# Nanobody design against a DUF2442 domain protein

The surface covered by the nanobody took in a largely hydrophobic face of strands and short helices, along with the target's acidic C-terminal tail. CDR3 lay across the face, while CDR2 sat beside the tail. The target was a DUF2442 domain-containing protein from the Terrabacteria group, possibly just one domain of it. Every structure and binding outcome described here was computed, and none was measured.

Target sequence: MTISTSSDALAHPRAATVTVEASSLRVAVEDGREISVPLAWFDWLAKATDDQRRDFTLIGGGAGIWWEALDDGISVPRLFGLPEDI

Starting nanobody: QVQLVESGGGSVQAGGSLRLSCVASGDTLSINAMGWFRQAPGKEREGVAALGRGSGSTYYADSVKGRFTVSLDNAKNTVYLQMNSLKPEDTALYYCAALKLPSDGRSYLTFKLYWGQGTQVTVSA

Folding the sequences together gives this model.
């Protein structure tokens, strides 16, 4: 995997891998950073079944994580404290 | 509530062009991005192109880069997809999608997607 560290890539994080763990959501991004946040931040995800939690789609090339069956999504830039952007 | 209405789908021969349009209406002020997805029979729905409303940033799937162009007319709340050099593998139902940020403060980190009914694009060899 080639990791980009340019200022533009760091300002526009794109998810490469998303893992929903028992109590946390872990997102690895293309620039090499990883963030883990509590599932409890997202009550609609925390109360979902394991199968529902795993059934997501990356959109915008990894700018968003979309759970169609739960009718909600998570912004990857906003996880890093950055503005929502494609 | 947001309503999305696609138009411009149809049948063309390989190498041809089509332009899709999608008009958003209703509660459009909080729309942060608009874009296009497609789904061919037996395949998963995939993102094709998207455009951020404020930034103008674009995303294109690798399979369409250089052939498709997404654009947005903010005054008309209309997103377009110009599809050039069409191939049979571009055959799919094309959906317009709009990304809305929540209007309440319940979660800064989340968003909603709204979908149109889709418009069929068929490309013959």
């Amino acid at each position: 995997m080639t990791i980009s560290t340019s200022s533009d890539a760091l300002a526009h994080p794109r998810a490469a891998t998303v893992t929903v763990e028992a109590s946390s959501l872990r997102v690895a991004v293309e620039d090499g950073r990883e963030i883990s946040v509590p599932l409890a931040w997202f009550d609609w995800l925390a109360k979902a079944t394991d199968d529902q939690r795993r059934d997501f789609t990356l959109i915008g090339g990894g700018a968003g994580i979309w759970w169609e069956a739960l009718d909600d999504g998570i912004s990857v830039p906003r996880l890093f404290g950055l503005p929502e952007d494609i | 509530q947001v309503q999305l209405v696609e138009s411009g789908g149809g049948s063309v021969q390989a190498g041809g062009s089509l332009r899709l349009s999608c008009v958003a209406s209703g509660d459009t002020l909080s729309i942060n991005a608009m874009g296009w997805f497609r789904q061919a029979p037996g395949k998963e729905r995939e993102g094709v192109a998207a455009l951020g409303r404020g930034s103008g940033s674009t995303y294109y799937a690798d399979s369409v880069k250089g052939r498709f162009t997404v654009s947005l007319d903010n005054a008309k709340n209309t997103v377009y997809l110009q599809m050039n050099s069409l191939k049979p593998e571009d055959t799919a139902l094309y959906y317009c999608a709009a990304l809305k940020l929540p209007s309440d403060g319940r979660s800064y980190l989340t968003f909603k997607l709204y979908w149109g009914q889709g418009t069929q694009v068929t490309v013959s060899a």

Residues are numbered sequentially along each chain, without an antibody numbering scheme. All mutations were in the nanobody. Each design was built from and compared with the parent sequence, meaning the best one found up to that point.

## The C-terminal tail and the hydrophobic face

The first design carried S57N in CDR2, where the serine only grazed target Asp85 and Ile86. Predicted binding was stronger, and this became the parent sequence. Asn57 hydrogen-bonded to target Asp85 and to the backbone of Ile86, and also rested against Ile86. The longer amide side chain probably reached polar groups that the serine had not engaged well.

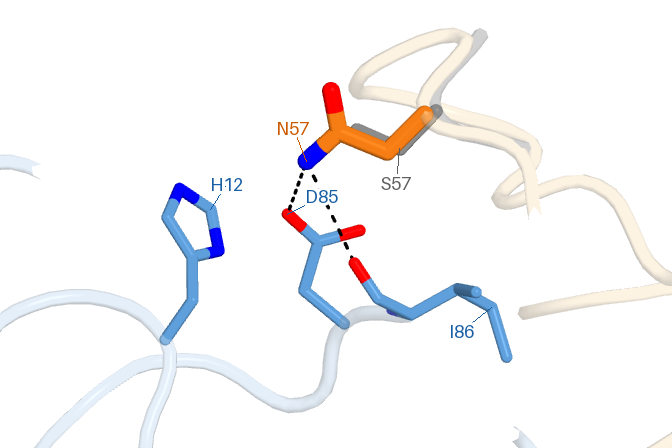
S57N near target His12, Asp85 and Ile86, with the old side chain in gray, the new one in orange and target residues in blue. Each close-up shows one of several predicted models, with close polar atoms joined by dashes; the text goes by what most predictions agree on, which may be fewer bonds.

N32R/L109V/F111T changed CDR1 and CDR3 together. Asn32 had contacted target Glu84 and hydrogen-bonded to its backbone. Leu109 had nestled among target Trp41, Phe42, Arg78 and Leu79, and Phe111 had covered target Ile59, Gly64, Trp66, Gly73, Ile74 and Ser75. The two also made backbone-to-backbone hydrogen bonds with target Ser75 and Gly73, respectively. The design was predicted to bind far worse and was dropped. It could not be placed reliably on the target. Shrinking two hydrophobic anchors at once was a plausible cause, although the mutations were not tested separately.

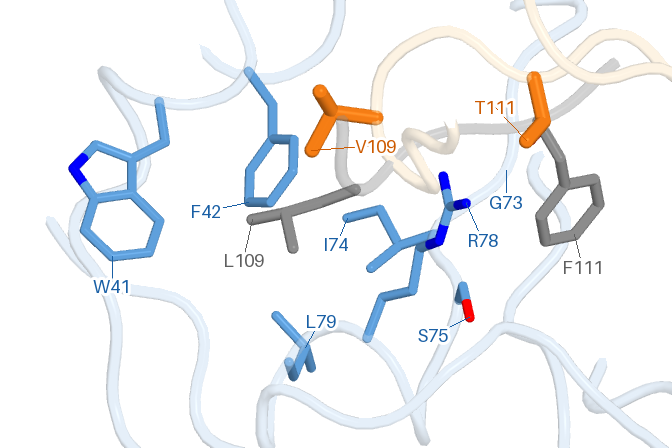
F111T and L109V, overlaid on the parent's pose, with target Trp41, Phe42, Gly73, Ile74, Ser75, Arg78 and Leu79.

F111W enlarged the ring that spanned the target's strands from Ile59 and Trp66 to Ser75. It was predicted to destabilize the complex severely and was discarded. Trp111 kept the backbone bond to target Gly73 and reached Glu84, but lost contact with Trp66, while neighboring binder Thr110 left target Phe42. The indole may have been too large to sit as the phenyl ring had.

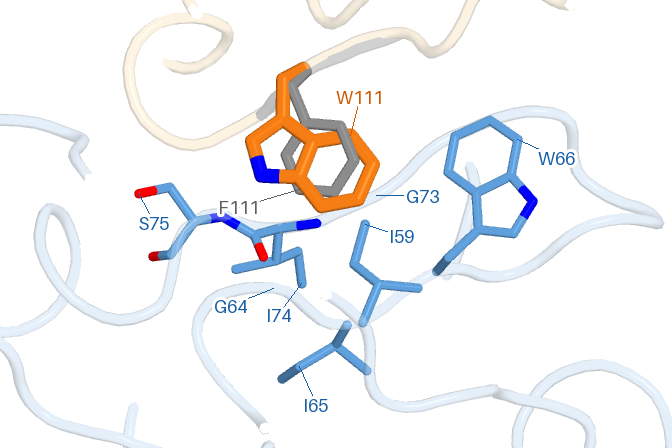
F111W with target Ile59, Gly64, Ile65, Trp66, Gly73, Ile74 and Ser75.

L109F put an aromatic ring in place of the leucine lying among target Trp41, Phe42, Arg78 and Leu79. The mutation was predicted to be neutral, and the parent sequence stood. Phe109 touched the same residues and preserved the backbone bond to target Ser75. This site apparently had room for either hydrophobic side chain, with no reward for extra bulk.

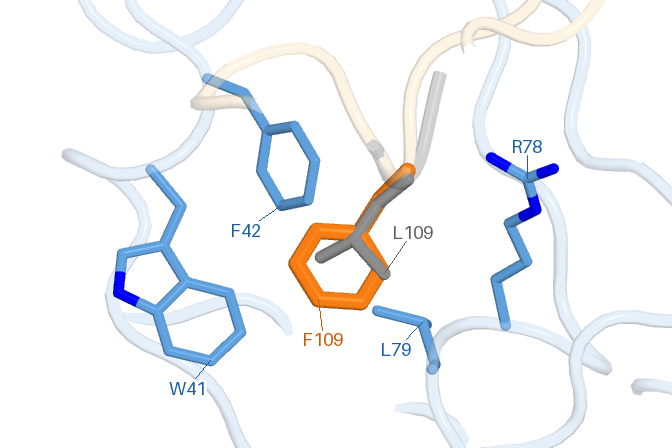
L109F among target Trp41, Phe42, Arg78 and Leu79.

In CDR2, S55L replaced a serine that hydrogen-bonded to target Asp85. Predicted binding was about the same, so serine was kept. Leu55 leaned against target Glu84 instead. Asp85 lost its bonds to binder positions 55 and 57 but gained one from binder Asn32, suggesting that the tail could exchange partners at little cost.

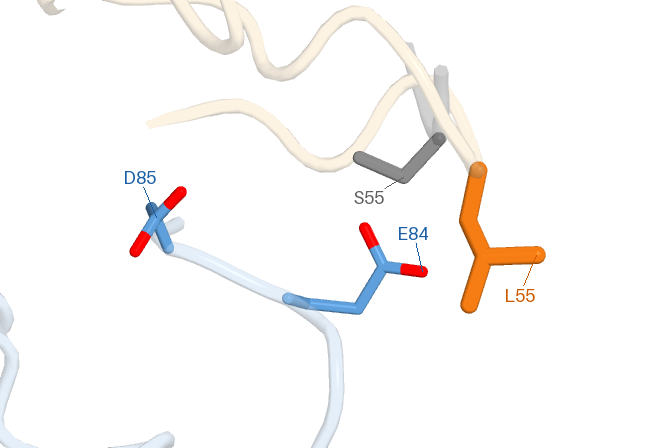
S55L beside target Glu84 and Asp85.

Y108E/F111I/L113V altered CDR3. Tyr108 had lain against target Arg78 and bonded to it through the binder backbone, Phe111 had covered the strands, and Leu113 had touched target Ile59 and Trp66. The combination was predicted to impair binding greatly and was set aside. The backbone bonds survived, but Glu108 lost the packing against Arg78 and formed no salt bridge in return. Ile111 reached only target Gly73, Ile74 and Ser75, and Val113 only Trp66. The combined loss of nonpolar contact probably accounted for the result.

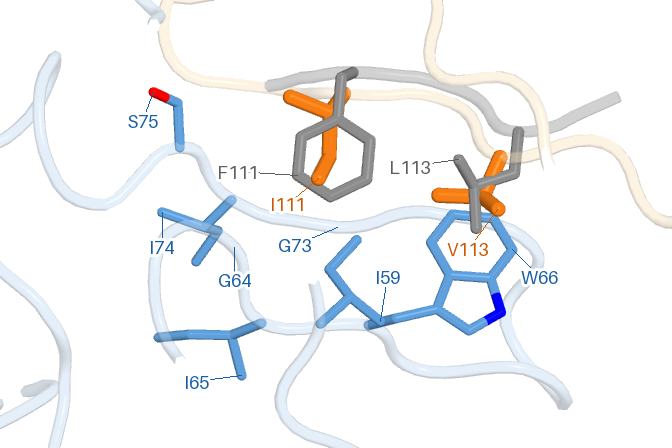
F111I and L113V with target Ile59, Gly64, Ile65, Trp66, Gly73, Ile74 and Ser75.

G52A/L99E/L113F combined one CDR2 mutation with two in CDR3. Gly52 had skimmed target Asp85 and Ile86, Leu99 had touched target Glu84, and Leu113 had contacted target Ile59 and Trp66. Predicted binding was much weaker, and the parent sequence was retained. Ala52 met Ile86 and Phe113 kept the leucine's partners, but Glu99 brought a negative charge close to Glu84. Binder Asn57 also lost its bond to the Ile86 backbone. Charge repulsion was a likely contributor, though no design isolated it.

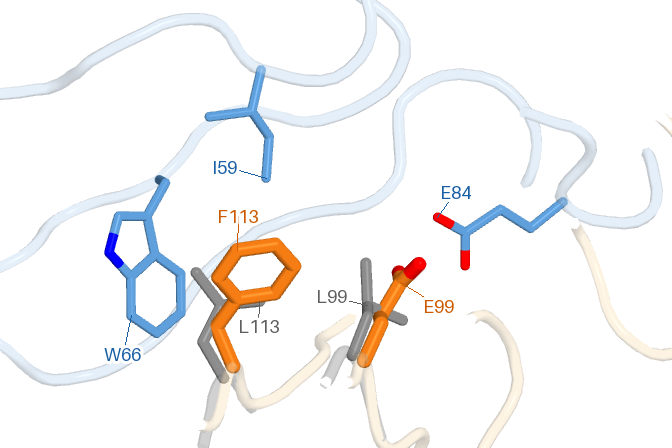
L113F and L99E with target Ile59, Trp66 and Glu84.

## CDR3 beside the target's tryptophans

T110S removed a methyl group from the threonine resting against target Phe42 and Trp44. Predicted binding was essentially unchanged, and the mutation was not adopted. Ser110 gave up that packing but hydrogen-bonded to Trp44, a trade that may have roughly balanced.

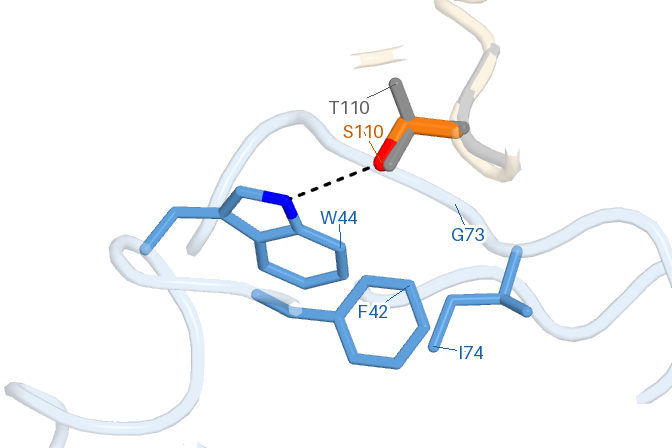
T110S with target Phe42, Trp44, Gly73 and Ile74.

F111Y added a hydroxyl to the ring lying on target Ile59, Trp66 and the adjacent strand residues. The design was predicted to bind much worse and was rejected. Tyr111 kept all of the phenylalanine's contacts. Binder Asn32 lost its bond to the backbone of target Glu84, but that had also happened in neutral designs, so the contacts did not explain the result. One possibility was the cost of burying a hydroxyl without a hydrogen-bond partner.

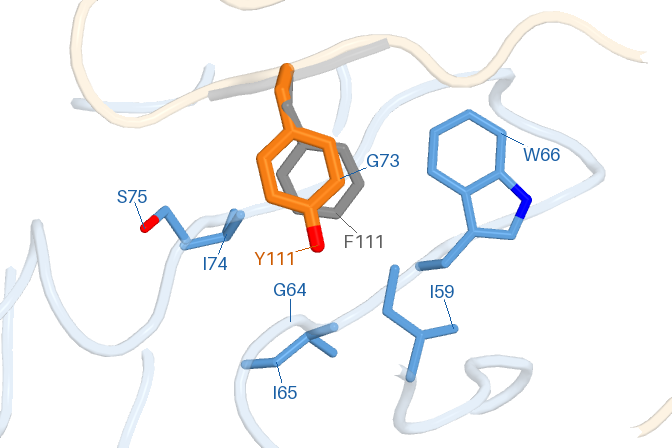
F111Y with target Ile59, Gly64, Ile65, Trp66, Gly73, Ile74 and Ser75.

L113P replaced the leucine that touched target Ile59 and Trp66. It was predicted to be strongly deleterious and went no further. Pro113 made only glancing contact with target Trp66 and Asp71. Binder Trp115 and Arg106 gained contacts with target Trp66 and Trp41, respectively, while several contacts with the tail disappeared. Proline probably both removed useful packing and constrained the end of CDR3.

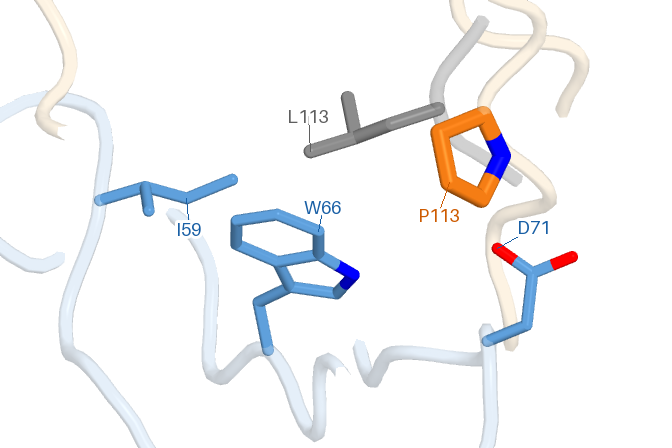
L113P near target Ile59, Trp66 and Asp71.

## CDR2 at Asp85 and Ile86

G52S added a small polar side chain where glycine had hardly reached target Asp85 and Ile86. The mutation was predicted to improve binding and entered the parent sequence. Ser52 hydrogen-bonded to Asp85, although binder Ala33 lost contact with Ile86. The hydroxyl seemed well placed to give the target's carboxylate another donor, alongside binder Ser55 and Asn57.

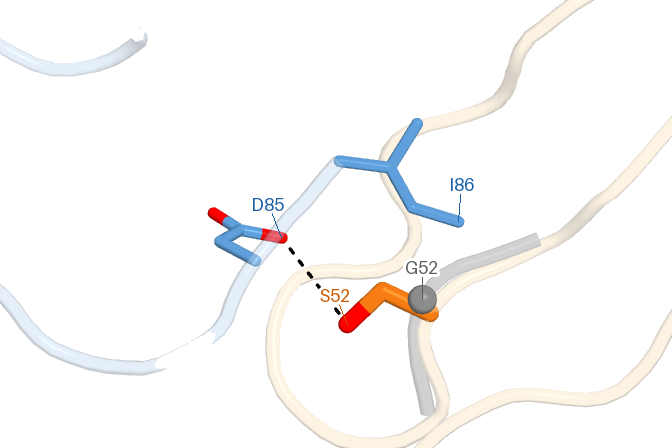
G52S beside target Asp85 and Ile86.

S55P replaced the serine hydrogen-bonded to target Asp85. Predicted binding was far weaker, so the serine stayed. Pro55 had no persistent contact with the target, and binder Asn57 lost its bond to the backbone of target Ile86 while gaining contact with His12. Leucine had been tolerated here in an earlier parent, so losing the hydroxyl was unlikely to be the whole cause. Proline's rigid backbone may have distorted the CDR2 turn.

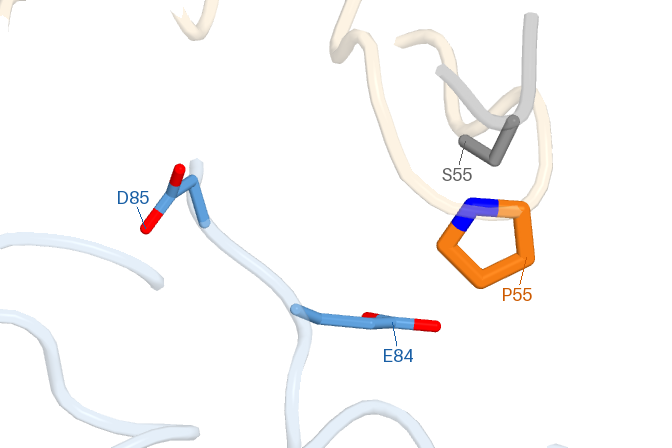
S55P near target Glu84 and Asp85.

G54S/N57S/P102G changed two CDR2 residues and one in CDR3. Neither Gly54 nor Pro102 had made lasting contact with the target, whereas Asn57 had bonded to target Asp85 and the Ile86 backbone. The set was predicted to be neutral and was not carried forward. Ser54 remained out of contact, Ser57 kept only the Asp85 bond, and binder Ser52 lost its own bond to Asp85. Meanwhile, the Gly102 backbone gained a hydrogen bond to target Arg78. That gain may have offset the losses at the tail.

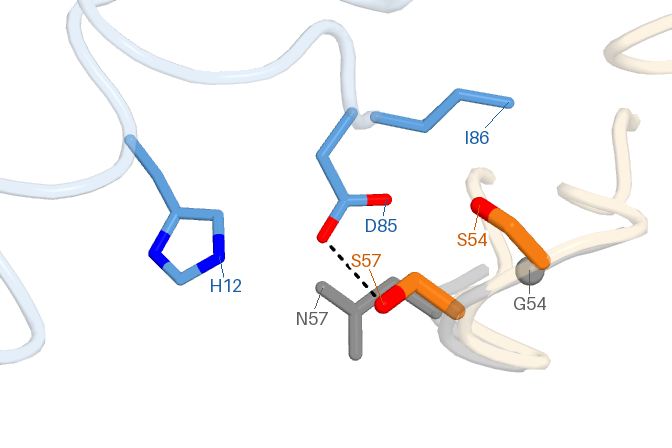
N57S and G54S with target His12, Asp85 and Ile86.

## Contacts around the helices and the tail

L99M/K100I/P102G reworked the start of CDR3. Leu99 had touched target Glu84, while Lys100 and Pro102 had no consistent partners on the target. The design was predicted to bind better and became the parent sequence. Met99 kept the Glu84 contact, and Ile100 still did not engage the target. The Gly102 backbone again bonded to target Arg78, and binder Arg106 gained a hydrogen bond to the backbone of target Ala40. Glycine may have let the loop settle against the helices, but the gain could not be assigned to any one mutation.

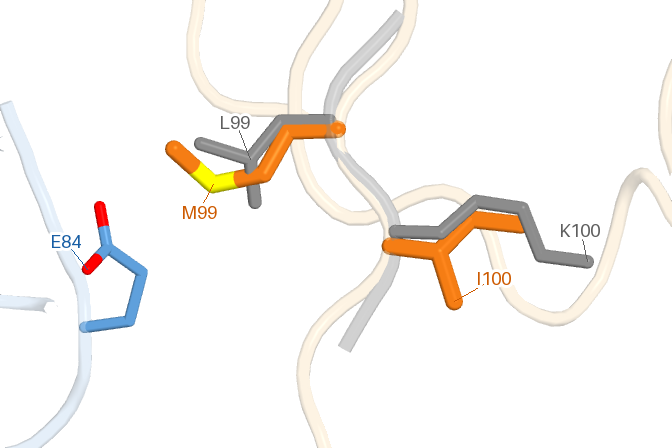
L99M and K100I near target Glu84.

T110L put a larger, nonpolar side chain where threonine met target Phe42 and Trp44. It was predicted to destabilize the complex greatly and was abandoned. No dependable bound arrangement emerged. Given that serine had been tolerated, leucine may have been too bulky for the space, or the site may have needed a hydroxyl.

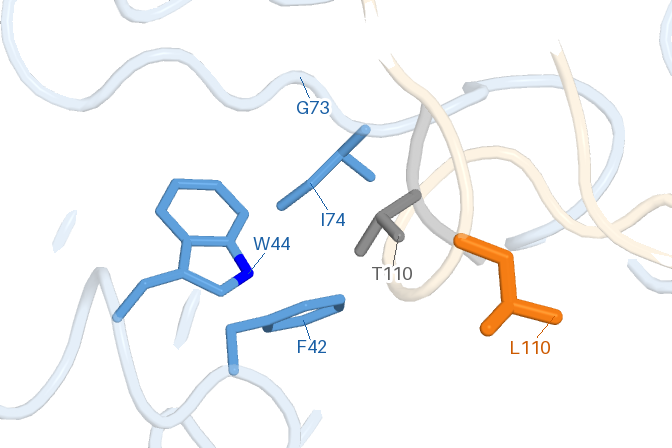
T110L, overlaid on the parent's pose, with target Phe42, Trp44, Gly73 and Ile74.

S52T added a methyl group to the serine that bonded to target Asp85 and, in this parent, also touched Ile86. Predicted binding hardly changed, and serine was retained. Thr52 kept the hydrogen bond and lay against Asp85 rather than Ile86. Either small hydroxyl side chain appeared able to serve the carboxylate.

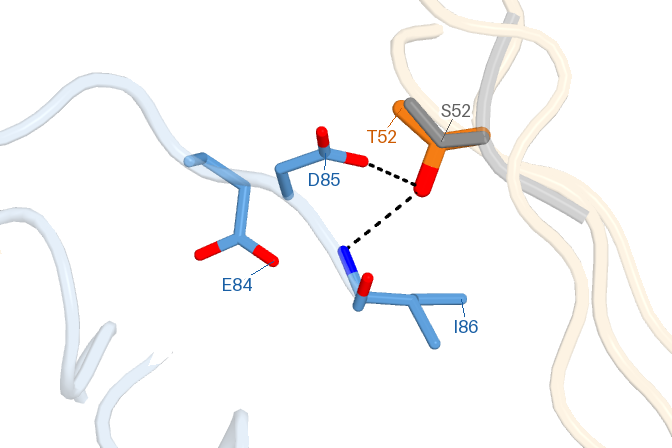
S52T with target Glu84, Asp85 and Ile86.

## What the target wants from a binder

The best design overall carried G52S/S57N/L99M/K100I/P102G. It was predicted to bind far better than the starting nanobody, and its interface was modelled with confidence.

Final nanobody: QVQLVESGGGSVQAGGSLRLSCVASGDTLSINAMGWFRQAPGKEREGVAALSRGSGNTYYADSVKGRFTVSLDNAKNTVYLQMNSLKPEDTALYYCAAMILGSDGRSYLTFKLYWGQGTQVTVSA

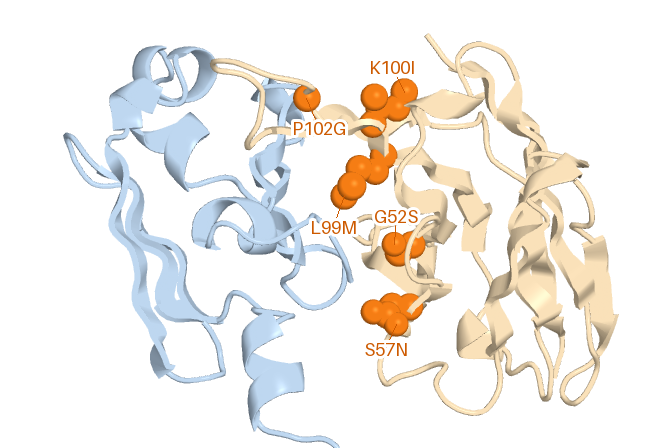
The whole final complex, with the target in pale blue, the binder in pale orange and side chains that differ from the start as orange spheres.

On the hydrophobic face, the predictions favored keeping the CDR3 anchors and their backbone bonds to target Gly73 and Ser75. Binder position 111 was best left as phenylalanine, since even tyrosine and tryptophan were poorly tolerated. Position 109 accepted leucine or phenylalanine, position 110 suited threonine or serine, and leucine remained the choice at 113, against target Trp66. Binder Tyr108 and the Gly102 backbone engaged target Arg78. Salt bridges from binder Arg45 and Lys112 to target Glu68 and Asp72, respectively, were present but never tested by mutation.

At the acidic tail, the predictions favored compact hydrogen-bond donors around target Asp85 and Ile86: serine or threonine at binder position 52 and asparagine at 57. Uncharged leucine or methionine served at 99, beside target Glu84. They argued against proline at 55 or 113 and leucine at 110. With less certainty, because those mutations came in groups, they also argued against an acidic residue at 99 and against shrinking the CDR3 anchors.